Q: The target is a (2Fe-2S) ferredoxin domain-containing protein from Spirochaeta thermophila, or possibly one domain of it: MTEDRSIVVCMGSSCHARGNALTVKVIRAWLEEHGLDQDVEVRGELCSGRCKEGPVVRIGNRIYERVQPEAVPDILSFEFPEDM

The starting design is a 93-residue minibinder: PNEFARFVTRAGFQLARGRISPSEFATLVMRAFGEEIGVEKLEEKAEEVLRKMEKVGDPSVFFNFLHLLKKAENPEEFDEVLDEANEMIEEAQ

Where do they meet?

A: All structures and binding effects here are predicted, not measured. The site spans a target strand (Ile63, Tyr64, Glu65), loop residues (Arg66, Val67, Gln68, Pro81) and helical residues (Glu70, Ala71, Asp74, Ile75, Ser77, Phe78).

From the binder's first helix, Phe13, Ala16 and Arg17 lie against target Phe78. From its fourth, Phe63 nestles among target Tyr64, Asp74, Ile75 and Phe78, while Lys70 forms a salt bridge with Asp74. Each round mutates the incumbent, the best binder so far.

Q: Would you expect p.Phe13Ile, p.Met30Thr and p.Asp58Asn to loosen the binder's hold?

A: No, the predicted hold tightens, and this becomes the incumbent. Binder loop residue 58 keeps its hydrogen bond to target Glu65's backbone but sheds its negative charge, plausibly relieving repulsion. Ile13 touches only target Ser77, where phenylalanine also reached Asp74 and Phe78. Binder Thr9 gains packing and a hydrogen bond with Asp74, and Arg17 bonds to Ser77's backbone. Residue 30, in the second helix, has no steady contact. No single mutation can take the credit.

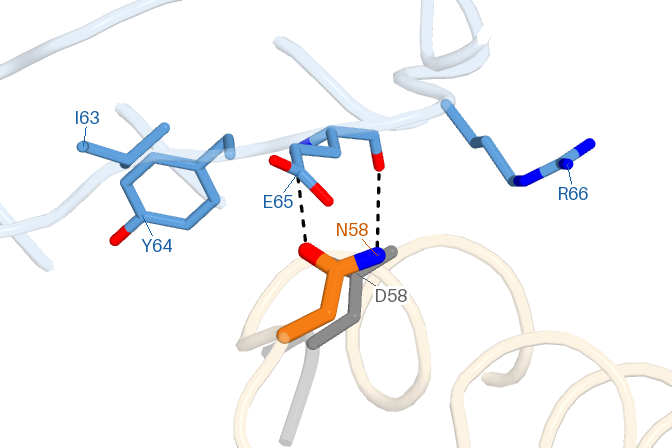
p.Asp58Asn near target Tyr64 and Glu65, with the old side chain gray, the new one orange and target residues blue. In every panel, a dashed line is a polar contact in that particular model; the text counts only contacts that most of the models share.

Q: True or false: p.Thr9Asp, p.Ile13Trp and p.Asn64Ser make it a weaker binder.

A: True, it is predicted to be far weaker, with no reliable placement. Asp9 may repel target Asp74, and tryptophan may crowd Ser77. In the fourth helix, serine may fall short of the target Arg66 and Gln68 backbone, where binder Asn64 makes hydrogen bonds.

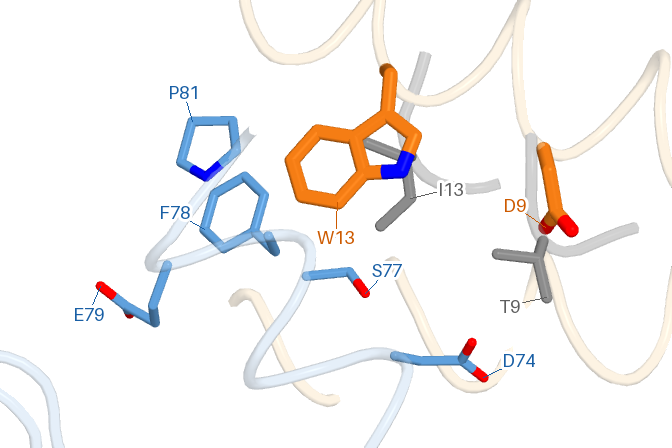
p.Ile13Trp and p.Thr9Asp near target Asp74, Ser77 and Phe78.

Q: Do p.Pro59Ala and p.Ser60Lys weaken or strengthen binding?

A: They weaken it sharply in the prediction, leaving the pose uncertain. In the incumbent's fourth helix, Pro59 rests on target Ile63 and Tyr64, while Ser60 touches Tyr64 and bonds to Glu65's backbone. Alanine offers less surface than proline's ring, and lysine may not fit.

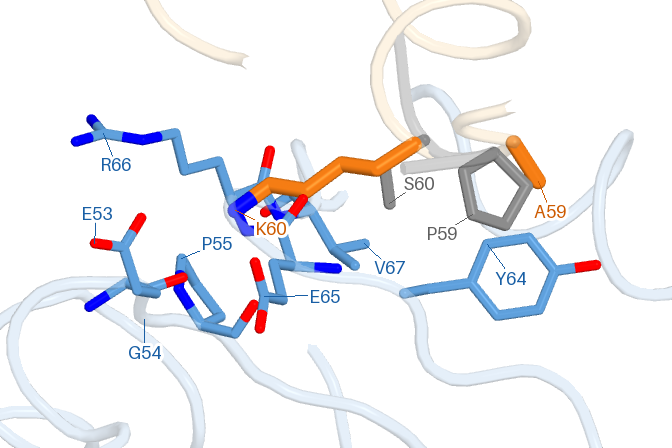
p.Ser60Lys and p.Pro59Ala, overlaid on the incumbent's pose, near target Tyr64 and Glu65.

Q: Would you expect p.Asn58Ser, p.Asn64Met and p.Leu66Arg to loosen the hold?

A: Yes, the modelled hold loosens greatly, and no dependable pose emerges. Both binder asparagines hydrogen-bond to target backbone; serine is shorter, and methionine lacks the amide, so those links are probably at risk. Binder Leu66, in the fourth helix, only grazes target Asp74, so arginine's effect is unclear.

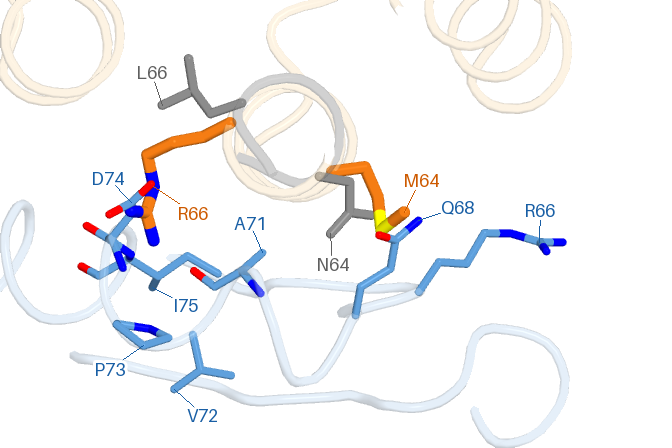
p.Asn64Met and p.Leu66Arg, overlaid on the incumbent's pose, near target Arg66, Gln68 and Asp74.

Q: True or false: p.Thr9Val, p.Ala16Ile and p.Leu66Met make it a weaker binder.

A: True, computed binding falls steeply, without a settled pose. Valine lacks the hydroxyl that binder Thr9 offers target Asp74, and isoleucine may be too bulky where Ala16 meets target Phe78. Methionine is a milder swap at the interface's edge.

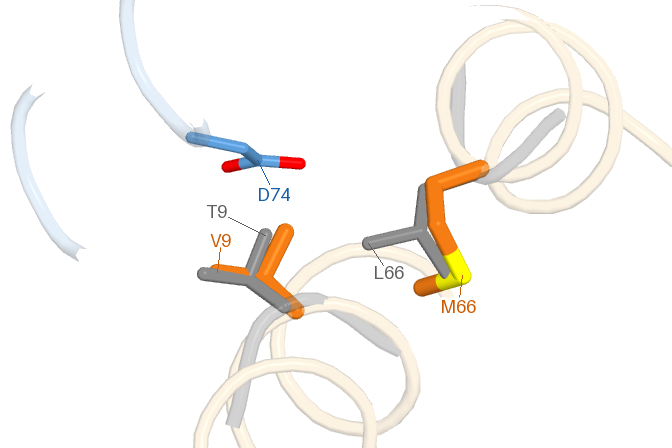
p.Thr9Val and p.Leu66Met, overlaid on the incumbent's pose, near target Asp74.

Q: Do p.Thr9His, p.Pro59Val and p.Asn64Gln weaken or strengthen binding?

A: They are predicted to weaken it greatly, and placement is unreliable. Histidine is bulkier beside target Asp74, and valine replaces the ring lying on Ile63 and Tyr64. Glutamine keeps binder Asn64's amide, but its extra carbon may misalign the bonds to the target loop.

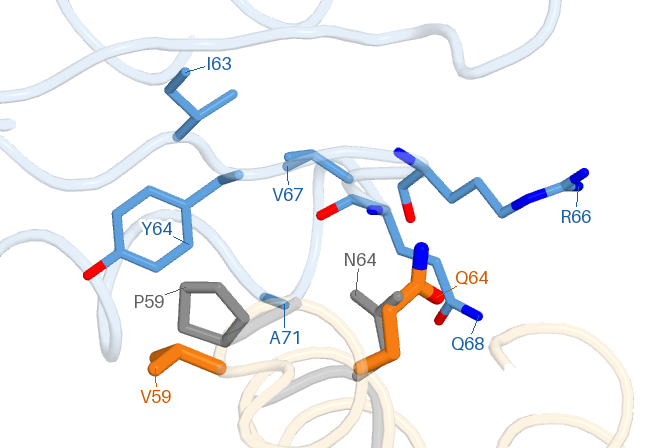
p.Pro59Val and p.Asn64Gln, overlaid on the incumbent's pose, near target Tyr64, Arg66 and Gln68.

Q: Would you expect p.Ile13Ala and p.Ala16Val to loosen the hold?

A: Yes, the predicted hold is far looser. Val16 still meets target Phe78, but Ala13 leaves Ser77 and merely brushes Phe78. Binder Thr9 loses its contacts with Asp74, and Arg17 its bond to Ser77's backbone. Shrinking one side chain while enlarging the other may unseat the first helix.

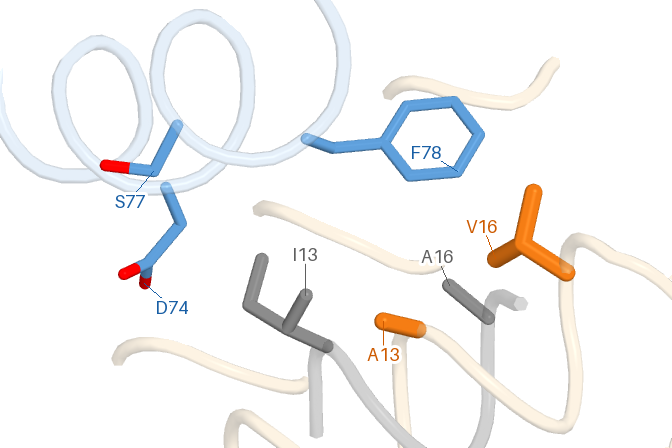
p.Ile13Ala and p.Ala16Val near target Asp74, Ser77 and Phe78.

Q: True or false: p.Asn58Asp, p.His67Arg and p.Lys70Arg make it a weaker binder.

A: True, it is expected to be much weaker, with no trustworthy pose. Asp58 restores the negative charge beside target Glu65, although the starting design docks with it. In the fourth helix, arginines may fit poorly where His67 touches target Glu70 and Ala71 and where Lys70 pairs with Asp74, despite their suitable charge.

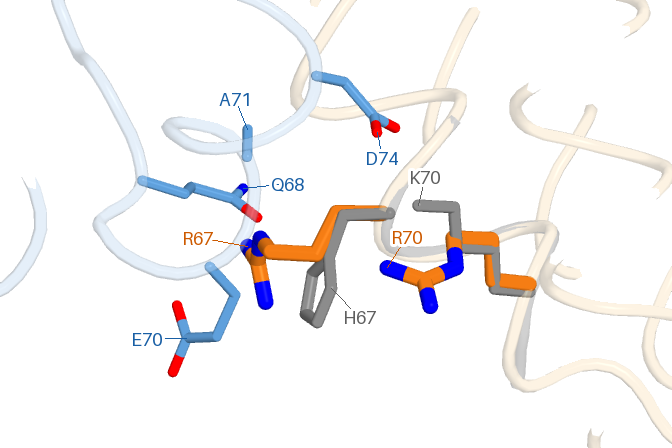
p.His67Arg and p.Lys70Arg, overlaid on the incumbent's pose, near target Glu70, Ala71 and Asp74.

Q: Do p.Pro1Ser and p.Ser60Ala weaken or strengthen binding?

A: They strengthen predicted binding, and both join the incumbent. Binder residue 1 has no steady contact either way. Ala60 stays against target Tyr64 but gives up serine's bond to Glu65's backbone, and binder Thr9 stops packing against Asp74. The contacts don't explain the gain, though alanine may suit the helix and the neighboring aromatic ring.

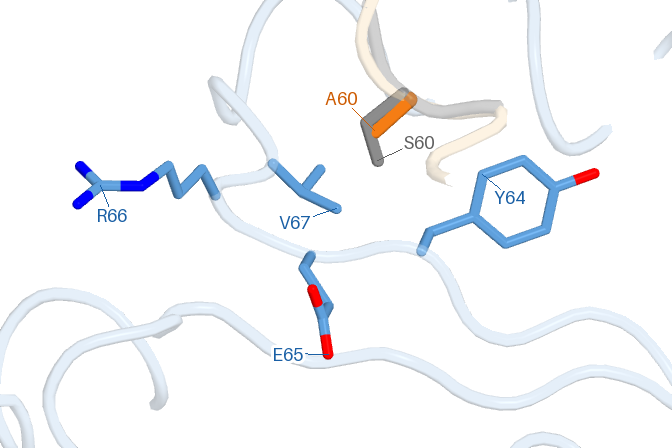
p.Ser60Ala near target Tyr64 and Glu65.

Q: Would you expect p.Glu44Asp, p.His67Ala and p.Asp79Lys to loosen the hold?

A: No, the modelled hold is about the same, so the incumbent stays. Binder Ala67 still touches target Glu70 and Ala71, suggesting that histidine's ring is dispensable, and Thr9 regains its packing against Asp74. Binder residues 44 and 79, in the third and fifth helices, have no lasting target contact.

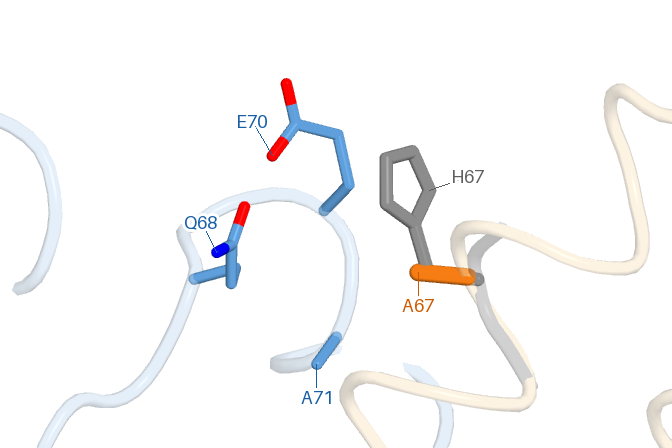
p.His67Ala near target Gln68, Glu70 and Ala71.

Q: True or false: p.Ser23Glu, p.Gly57Pro and p.Glu73Lys make it a weaker binder.

A: False; predicted binding barely shifts, and the incumbent remains. Binder residue 23 is in the second helix, and 57 and 73 are in loops. None steadily touches the target before or after, which probably explains the tolerance.

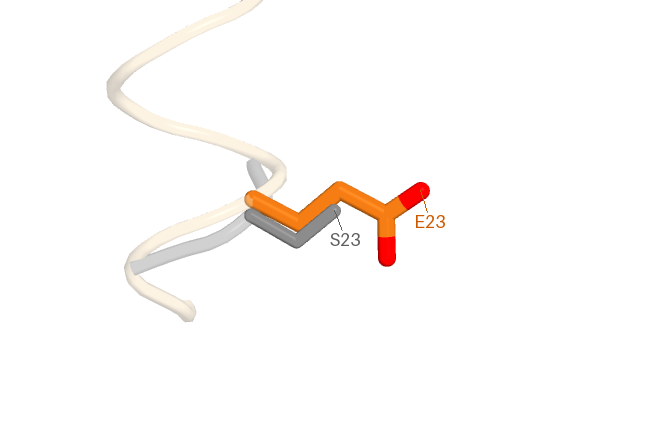
p.Ser23Glu, with no target residue close enough to be drawn.

Q: Do p.Ile13Thr, p.Ala60Thr and p.Phe63Trp weaken or strengthen binding?

A: Computed binding weakens drastically, and the pose is in doubt. Tryptophan may overfill binder Phe63's niche among target Tyr64, Asp74, Ile75 and Phe78. The threonines reduce the nonpolar surface against target Ser77 and add a branch beside Tyr64.

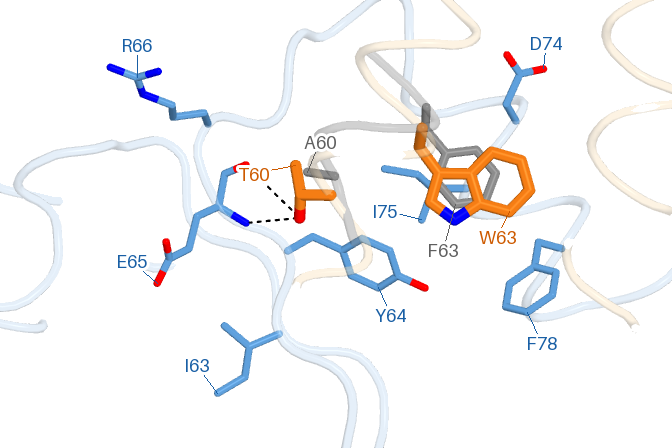
p.Phe63Trp and p.Ala60Thr near target Tyr64, Ile75 and Phe78.

Q: Would you expect p.Ala60Gln, p.Phe63Tyr and p.Glu91Phe to loosen the hold?

A: Yes, by a wide margin in the prediction, with no convincing placement. Glutamine may crowd target Tyr64, and tyrosine brings a hydroxyl into a largely nonpolar niche. Binder Glu91, in the fifth helix, only skims target Arg66, though phenylalanine removes any charge attraction.

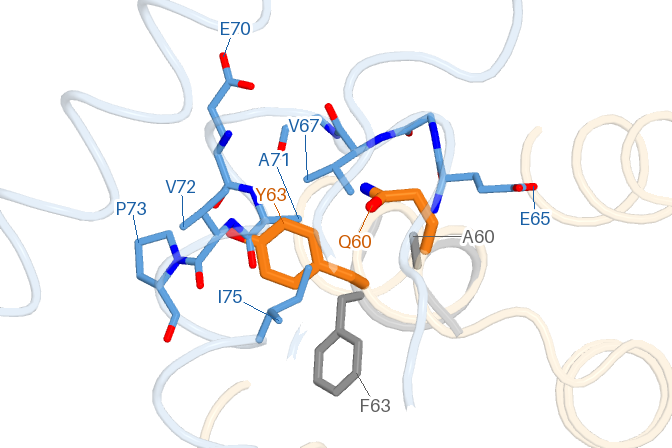
p.Phe63Tyr and p.Ala60Gln, overlaid on the incumbent's pose, near target Glu65, Ala71 and Ile75.

Q: True or false: p.Phe63Met, p.Leu66Phe and p.Lys70Arg make it a weaker binder.

A: True, it is modelled as far weaker, with an unresolved pose. Methionine lacks the flat ring that meets target Tyr64 and Phe78. Binder Phe66 adds bulk near target Asp74, while Arg70 keeps the charge but may alter the salt bridge's geometry.

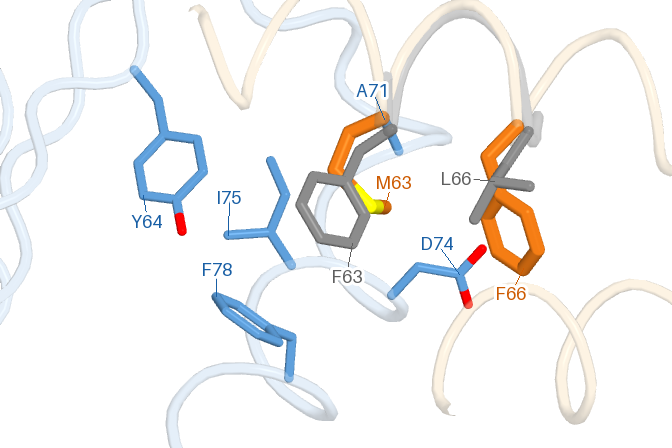
p.Phe63Met and p.Leu66Phe, overlaid on the incumbent's pose, near target Tyr64, Asp74 and Phe78.

Q: Do p.Arg17His, p.Phe63Tyr and p.Lys70Met weaken or strengthen binding?

A: They greatly weaken predicted binding, and no firm pose appears. Binder Arg17 bonds to the backbone of target Ser77 and Phe78 and lies along Phe78 and Pro81, a reach histidine probably lacks. Methionine cannot form the salt bridge to Asp74, and tyrosine again adds polarity to the niche.

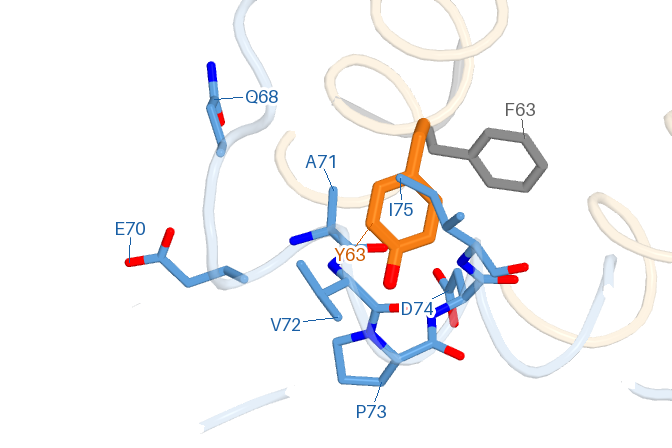
p.Phe63Tyr, overlaid on the incumbent's pose, near target Ala71, Asp74 and Ile75.

Q: Would you expect p.Ala16Arg and p.Lys70Phe to loosen the hold?

A: Yes, the computed hold is much looser, with no credible placement. Arginine puts a long, charged side chain where binder Ala16 meets target Phe78, and phenylalanine removes target Asp74's charged partner. Either could be responsible.

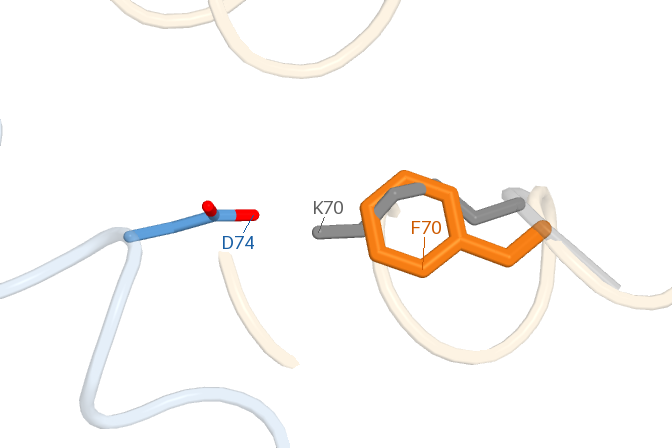
p.Lys70Phe, overlaid on the incumbent's pose, near target Asp74.

Q: Which design is best overall?

A: The incumbent carrying p.Pro1Ser, p.Phe13Ile, p.Met30Thr, p.Asp58Asn and p.Ser60Ala. It is predicted to bind far better than the start, with a confidently modelled interface.

Its sequence is: SNEFARFVTRAGIQLARGRISPSEFATLVTRAFGEEIGVEKLEEKAEEVLRKMEKVGNPAVFFNFLHLLKKAENPEEFDEVLDEANEMIEEAQ

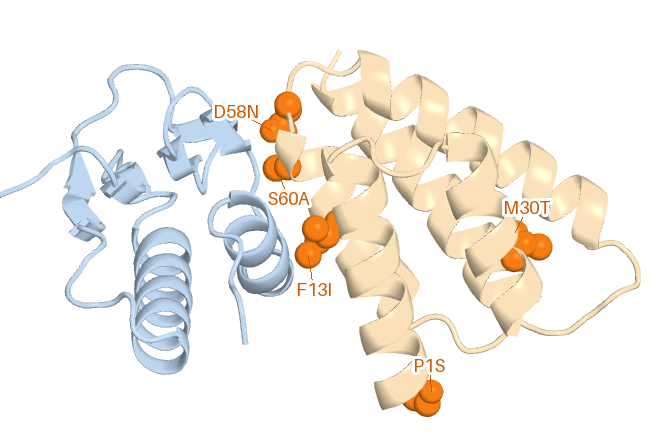
The whole final complex, with the target pale blue, the binder pale orange and side chains that differ from the start as orange spheres.

Q: What does this target want from a binder?

A: The predictions favor a close-fitting nonpolar center: binder Phe63 among target Tyr64, Ile75 and Phe78, Pro59 against the strand, small alanines at 16 and 60, and Ile13 against Ser77. Around it, they favor binder Asn58, Asn64 and Arg17 hydrogen-bonding to target backbone, with Lys70 and Thr9 facing Asp74. Binder position 67 accepts histidine or alanine, and the tested positions without target contact are forgiving.

They disfavor extra bulk at binder positions 16 and 60, acids at 9 and 58, and replacing Phe63, Asn64 or Lys70, even with similar residues. Because the mutations always come in groups, each single-position preference remains an inference.